Reshaping a minibinder against an oyster mushroom protein

A valine stands at the start of a helix on the DUF5648 domain-containing protein of Pleurotus ostreatus, close to strands bearing aromatic side chains. Our subject is a 75-residue minibinder placed over this site. All structures and binding effects described here are predicted by computation, and none is measured in a laboratory.

Target sequence: MKFSLAVVASLFAAAQAASIPPVNETLTNTDPCPRPHTEVYFFRAFNPSRVDHFYTTSVQELTSATHVSGYASEGIQGFIFPSPEASTVPLYRLFHPARTDHFYTTNEAEAISATGLGWNRQGIAGYVLDRPICGSAPLFRLYNAGNVDHFYTTSAAERDNFLRSRLYVDEGIAAFIYV

Starting binder: MRIDFGEYIKRDLKEFFKDADKKYSLEEAKKLVDELVEVYLEVFKENGIELTEEDLKEIEEAVEEFLREYERKKR

Structure prediction before any mutation:
Amino acid sequence: MKFSLAVVASLFAAAQAASIPPVNETLTNTDPCPRPHTEVYFFRAFNPSRVDHFYTTSVQELTSATHVSGYASEGIQGFIFPSPEASTVPLYRLFHPARTDHFYTTNEAEAISATGLGWNRQGIAGYVLDRPICGSAPLFRLYNAGNVDHFYTTSAAERDNFLRSRLYVDEGIAAFIYV
Amino acid sequence: MRIDFGEYIKRDLKEFFKDADKKYSLEEAKKLVDELVEVYLEVFKENGIELTEEDLKEIEEAVEEFLREYERKKR
Repeated sequence: MKFSLAVVASLFAAAQAASIPPVNETLTNTDPCPRPHTEVYFFRAFNPSRVDHFYTTSVQELTSATHVSGYASEGIQGFIFPSPEASTVPLYRLFHPARTDHFYTTNEAEAISATGLGWNRQGIAGYVLDRPICGSAPLFRLYNAGNVDHFYTTSAAERDNFLRSRLYVDEGIAAFIYV
Repeated sequence: MRIDFGEYIKRDLKEFFKDADKKYSLEEAKKLVDELVEVYLEVFKENGIELTEEDLKEIEEAVEEFLREYERKKR
């Protein structure tokens, strides 16, 4: 039995009469936030010879990168969590040894796809938010296919400068972190 | 943004010794921890992080706690 256009239109009209929830409710963050004082520094370092941006919470990894592996420290990018906290998800780290690229994602399917292309898993870099809650700021992701380099920044100005180079393309927001 | 440096350092020490805690004697571990803490302080300074006397005390206490736990595991 097929319904006429008049019957279908009536069903749509009834659905349109349903009230929309107040916008104020969608502006209020009710998600639990990470405990205060559990975040740590998220450092950035850059190797100009290999064209690789490296991010870590580990002081030991940063020291090895800067004193042994030819990276220059680029300071503190922000703050992330070394262990799971309320509303956080893992930020996976992968590394392509032939191309010298560190890749960070919260997206499990993306991480799996990257392993098929030569990025090896290096575990969890830390825990981050996947939406703009708890006062967090976007961590933008950019990619340089020519040099094979993933670049992350919380600075919109820095993102825009890298986009103007025409070497990097915008890959959206990788995570939300504290700044 | 306030960092709990005691917990930060202790967590990093636990990770460093995770697969090697049976490899080092207590005396070897103490020496290695002293060297690691010097590295941590240098990296903080290089990144413009200034530690207060209270922060340094929290680090010292965390190191002592870590070493007590390390000694207990060696028994």

That valine is the target's V59, approached by both helices of the binder. Each design makes replacements in the binder and is compared with the parent sequence, meaning the best one so far.

We begin with I3V. I3, in the binder's opening loop, lies against the target's E39, V40, Y41 and F79. The predicted result is a tie with the parent sequence. Valine loses E39 but keeps the rest, suggesting that a smaller hydrophobic group covers what matters.

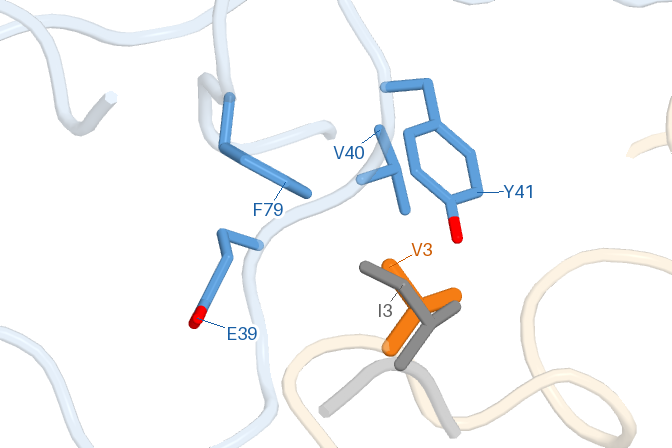
I3V beside target E39, V40, Y41 and F79, with the old side chain gray, the new one orange and target residues blue. The close-ups each come from a single predicted structure, whose polar contacts are dashed; the description keeps to bonds found in a majority of the models.

I3T changes the same isoleucine on the same patch. It would seem that this leaves predicted affinity far lower, and the binder has no reliable placement. Threonine is shaped like valine but has a hydroxyl in place of a methyl, so polarity is the likely problem.

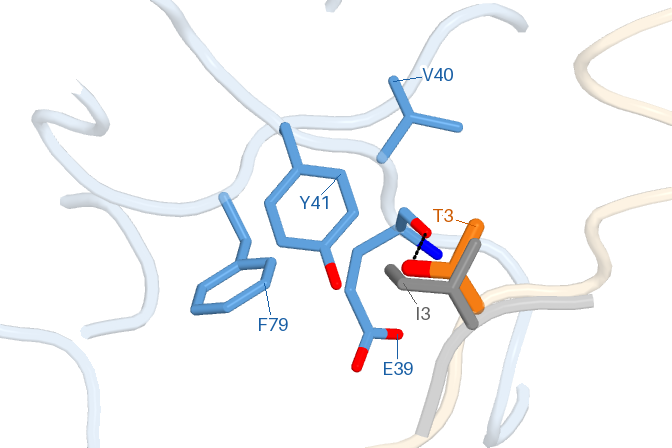
I3T with target E39, V40, Y41 and F79.

The next design pairs F5Y with E46S. F5, in the binder's first helix, rests on target Y41, while E46, in the second, grazes target H67. Judged against the parent sequence, the modelled hold is neither firmer nor looser. Y5 adds a hydrogen bond to Y41, S46 makes no lasting contact, and binder V43 reaches target F43. An added hydrogen bond need not improve a design.

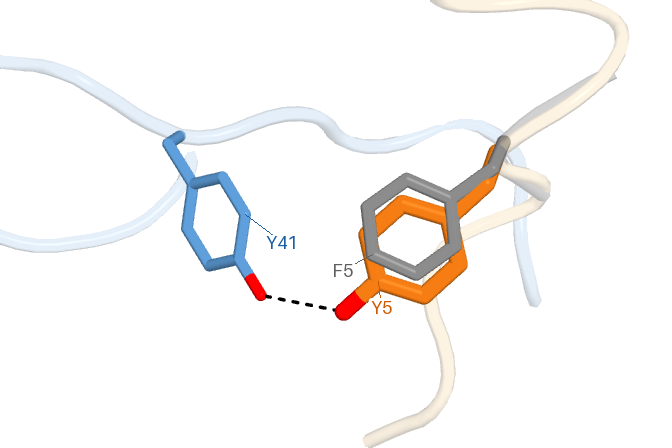
F5Y with target Y41.

F16Y adds a hydroxyl to a first-helix ring that touches target Q60. Our calculations indicate a neutral effect on complex formation. Tyrosine meets Q60 too, and its hydroxyl apparently contributes little.

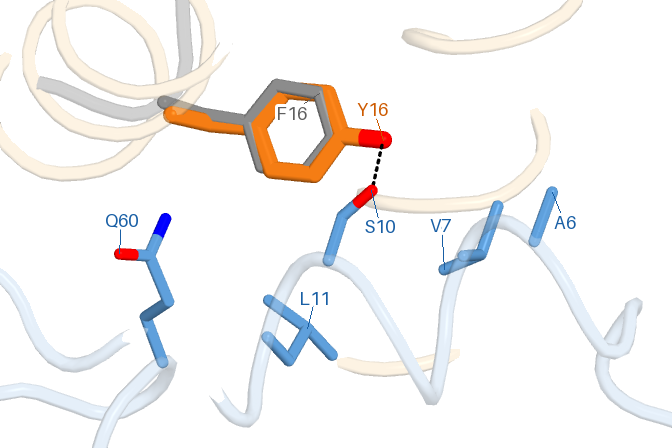
F16Y with target A6, V7, S10, L11 and Q60, the old binder overlaid on the new pose.

D12E lengthens an acidic side chain in the first helix, also in contact with target Q60. The prediction flags a possible affinity gain. E12 lies against target S58 and V59 and hydrogen bonds to the backbone of V59 and Q60. The first turn of a helix has free backbone NH groups and a partial positive charge, and the extra methylene probably brings the carboxylate within reach of them. D12E enters the parent sequence.

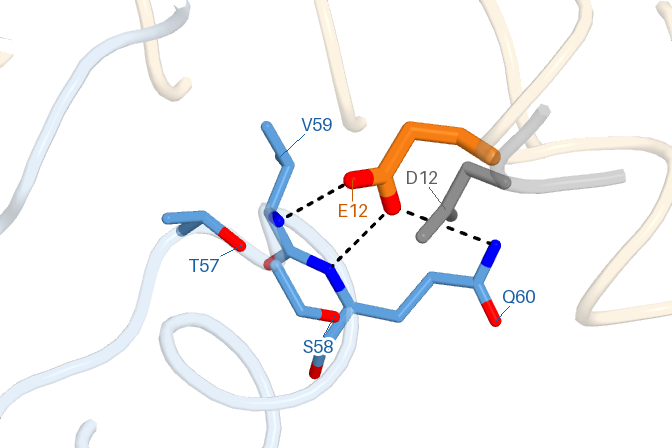
D12E with target T57, S58, V59 and Q60.

V43I enlarges a second-helix residue that leans on target V59. In the model, it neither helps nor hurts binding. Isoleucine extends to target L62 and T63, and binder F44 picks up target F43, but the wider contact earns it no place in the parent sequence.

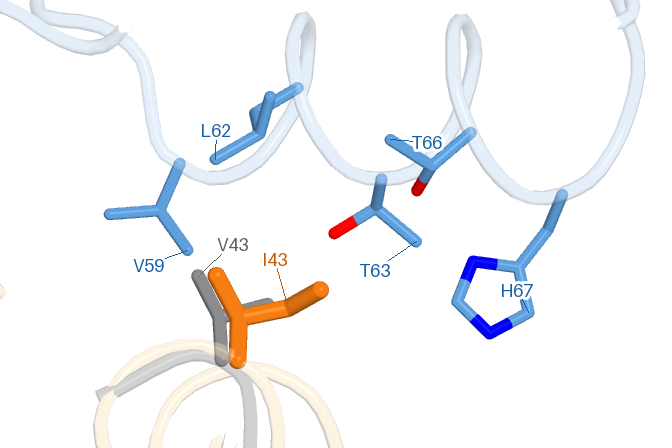
V43I with target V59, L62, T63, T66 and H67.

R11H and Y40E come together. Binder R11 touches target P82, while Y40, in the second helix, covers target V59 and Q60 and hydrogen bonds to Q60. The predicted result is far worse, with no dependable pose. Placing a charge against V59 could be costly, as could shortening R11, and this design cannot separate the two.

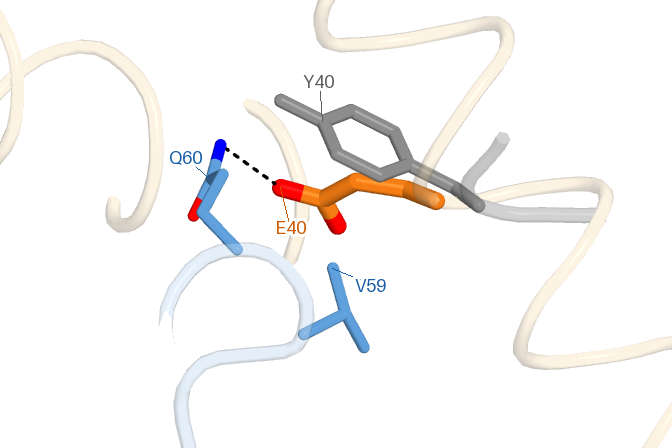
Y40E with target V59 and Q60.

Now I3V, on the target's E39 to Y41 stretch and F79, joins F44M, whose second-helix ring meets target Y41 and V59. The pair appears to leave predicted affinity much lower. V3 again gives up E39, and M44 trades V59 for target F43. Binder Y8 gains a hydrogen bond to V59's backbone but loses Y41, and binder R2 leaves target H37. The earlier tolerance of I3V casts suspicion on the lost ring, though F44M is not tested alone.

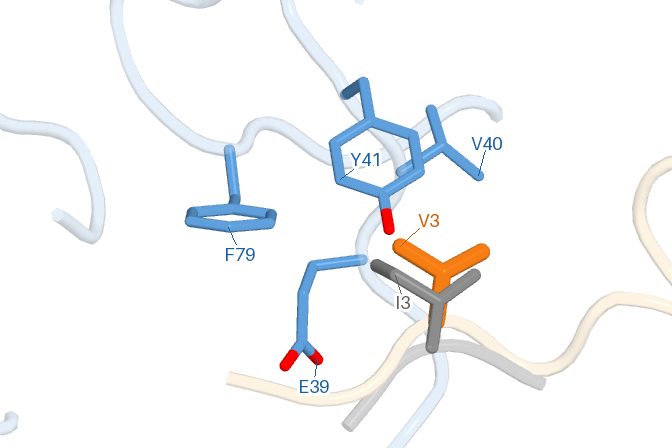
I3V with target E39, V40, Y41 and F79.

M1A trims the binder's first residue, which touches target E39, F79 and Y178. Its modelled grip matches that of the parent sequence. Alanine retains E39 and F79, so the reach to Y178 seems dispensable.

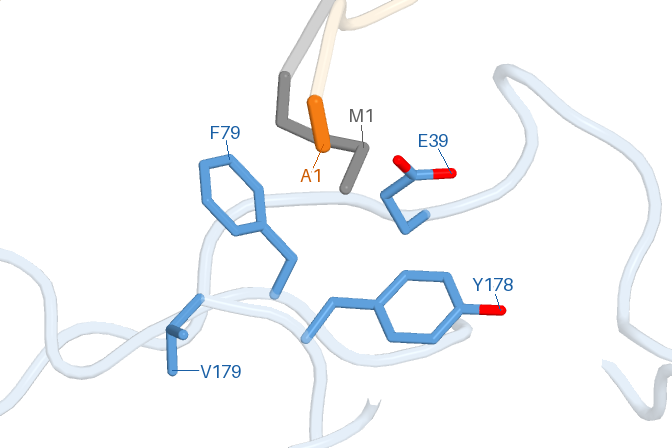
M1A with target E39, F79, Y178 and V179.

Y40M replaces the tyrosine that covers target V59 and bonds to Q60. The calculations find complex formation neither favored nor disfavored. Methionine keeps only V59, while binder L36 takes up contact with Q60. Binder R2 loses target H37, and binder N47 loses its hydrogen bond to target S73. Hydrophobic cover for V59 may matter more here than the bond to Q60.

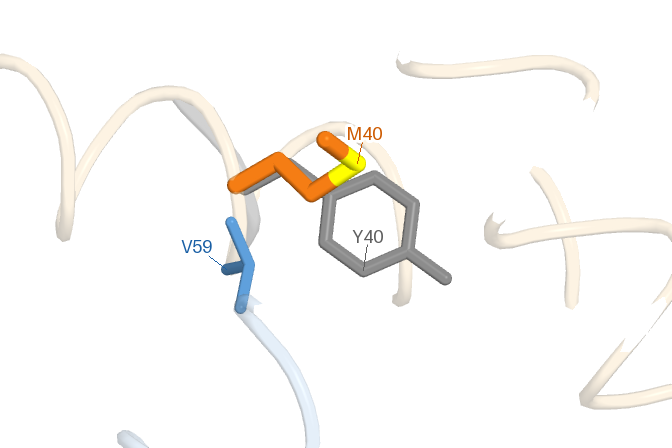
Y40M with target V59, the old binder overlaid on the new pose.

E12N alters the glutamate bonded to the backbone of target V59 and Q60. The model signals a possible loss of affinity. Shorter and uncharged, asparagine only brushes S58, V59 and Q60, and the binder's M1 and R2 also shed contacts. This fits a need for reach, and perhaps charge, at the helix tip.

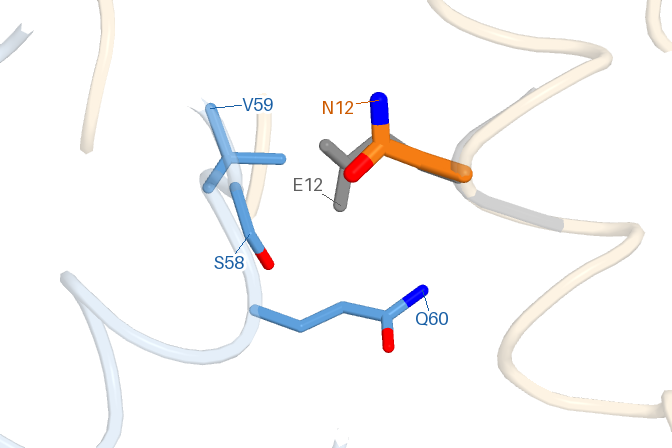
E12N with target S58, V59 and Q60, the old binder overlaid on the new pose.

D4A is combined with I49F. Both sit in binder loops, D4 skimming target H37 and I49 nestling against target Y41, F43 and I76. Together they severely hurt predicted binding, and no trustworthy pose emerges. A rigid ring may crowd the space that isoleucine fills, but removing D4 could also contribute.

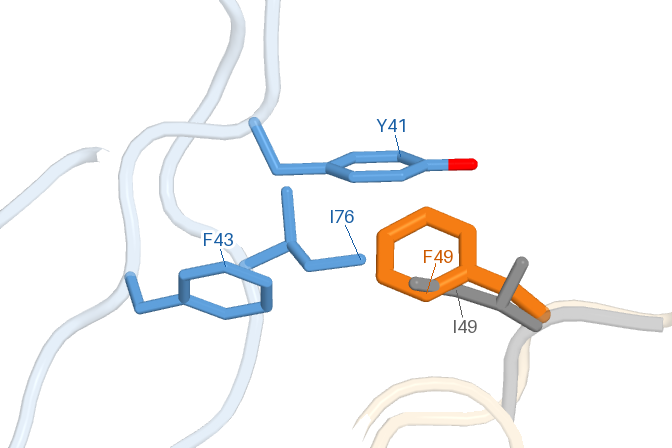
I49F with target Y41, F43 and I76, the variant overlaid on the earlier design's pose.

F5V removes the first-helix ring resting on target Y41. The computed result is better than the parent sequence. V5 has no stable target contact, yet binder Y8 gains a hydrogen bond to the backbone of target V59, and binder V43 reaches target L62 and T63. Meanwhile binder R2 lets go of target H37, and I3 of target E39. Perhaps a small side chain lets the binder settle toward the target helix in a way that neither aromatic residue allows. F5V is carried forward.

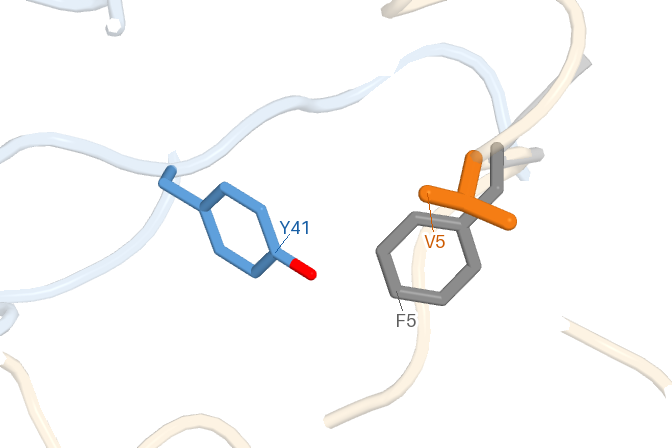
F5V with target Y41.

Next, I3V accompanies Y40H. Binder I3 now touches target V40, Y41 and F79, and Y40 still engages target V59 and Q60. Predicted affinity would seem to fall. V3 preserves its contacts, but H40 loses Q60. Although binder R2 regains target H37, E12 loses side-chain packing with V59, and V43 withdraws from target L62 and T63. The losses cluster on the target helix, hinting at histidine without isolating it.

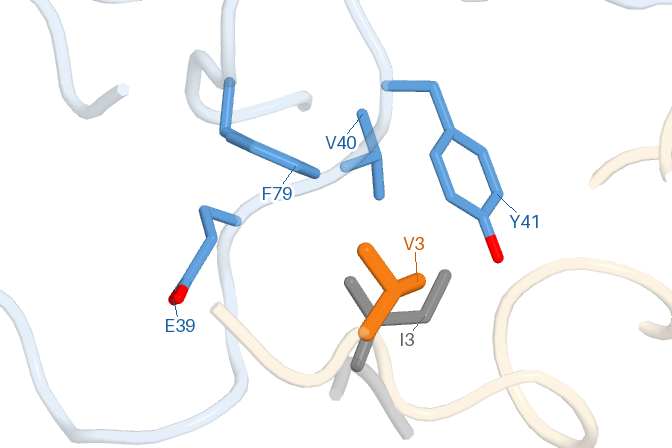
I3V with target E39, V40, Y41 and F79, the old binder overlaid on the new pose.

M1Y and I49F put rings in two binder loops, where M1 meets target E39, F79 and Y178, and I49 meets target Y41, F43 and I76. Beside the parent sequence, the modelled hold is far looser, and the placement is uncertain. Both designs containing I49F fare badly, which makes crowding plausible, but each carries another replacement.

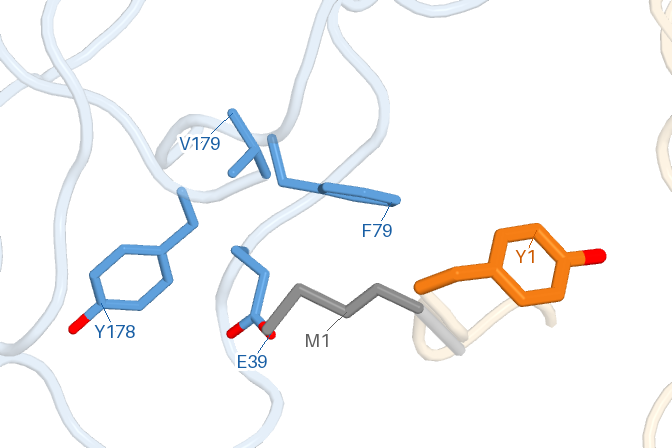
M1Y with target E39, F79, Y178 and V179, the variant overlaid on the earlier design's pose.

Y40W and L41I change neighbors in the second helix. Y40 engages target V59 and Q60, whereas L41 has no persistent target contact. Our calculations indicate that the pair favors complex formation. W40 keeps both partners and the hydrogen bond to Q60, I41 stays off the interface, and binder Y8 loses target Y41. The broader indole may cover V59 better, or I41 may adjust the binder's own packing, but the contacts do not settle it. Both join the parent sequence.

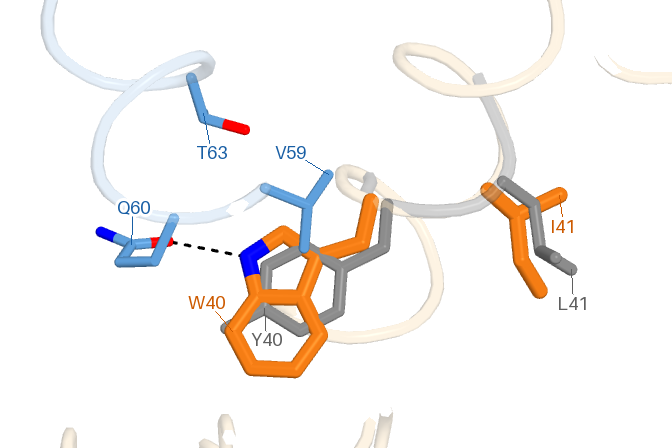
Y40W and L41I with target V59, Q60 and T63.

E12L replaces the carboxylate that now hydrogen bonds to target S58 as well as the backbone of V59 and Q60. The prediction points to a large affinity loss. Leucine touches only V59 and cannot accept hydrogen bonds. Binder Y8 also loses its backbone bonds to target T57 and V59, despite recovering Y41, and new contacts by binder M1 and I3 do not compensate. The helix tip probably needs a polar partner.

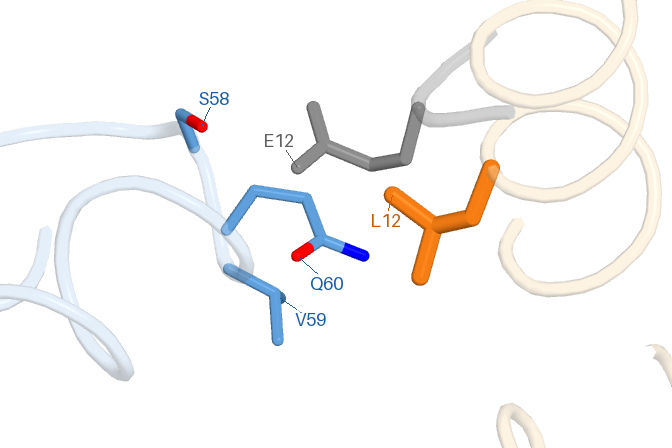
E12L with target S58, V59 and Q60.

W40H shrinks the ring that spans target V59 and Q60. When evaluated in the model, it hurts binding greatly. Histidine keeps only V59, and binder E12 loses its bond to S58 and its packing against S58 and V59. Since methionine earlier gave up Q60 without penalty, the likelier cause is that a small polar ring provides too little hydrophobic cover.

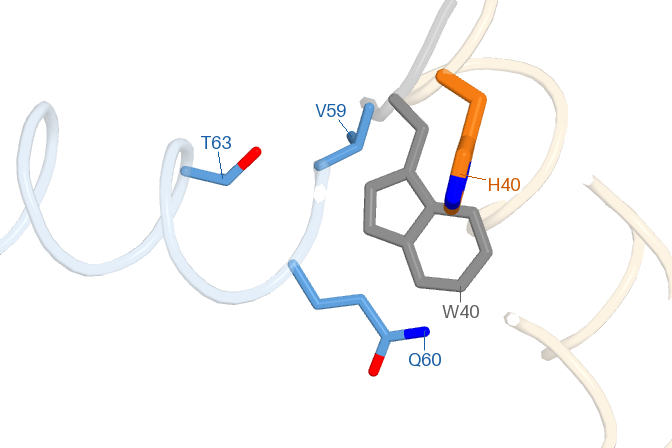
W40H with target V59, Q60 and T63.

The best design overall carries F5V, D12E, Y40W and L41I. It is predicted to bind far better than the starting binder, with a confidently modelled interface.

Final binder: MRIDVGEYIKRELKEFFKDADKKYSLEEAKKLVDELVEVWIEVFKENGIELTEEDLKEIEEAVEEFLREYERKKR

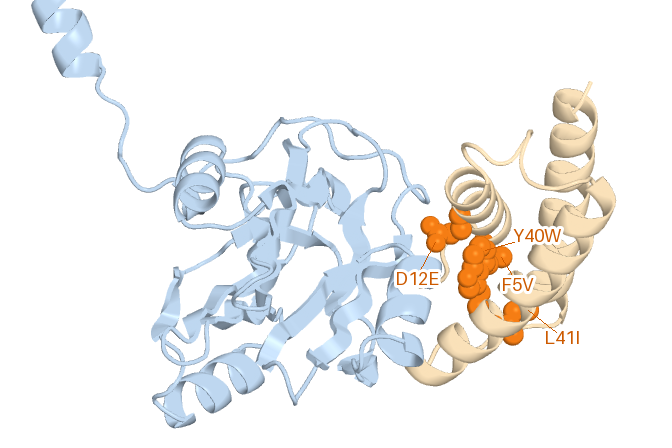
The final complex, with the target pale blue, the binder pale orange and side chains that differ from the start as orange spheres.

The predictions favor a binder that surrounds the target's V59 with hydrophobic side chains while satisfying the backbone beside it. Binder position 12 does best with glutamate, which reaches the start of that helix, and less well with aspartate, asparagine or leucine. Position 40 suits a large hydrophobic residue, with tryptophan alongside I41 in the best design. Binder Y8 adds hydrogen bonds to the target backbone, and V43 and F44 complete the cover.

On the target's strands, the models favor isoleucine at binder position 3 against V40, Y41 and F79, with valine tolerated alone, and retain I49 against Y41, F43 and I76, and N47 bonded to S73 and G75. Position 5 does better with valine than with a ring, while positions 1 and 16 tolerate the changes tried. The predictions argue against threonine at 3 and histidine at 40. They also advise caution with F44M, I49F, R11H and Y40E, which appear only in poorly faring pairs.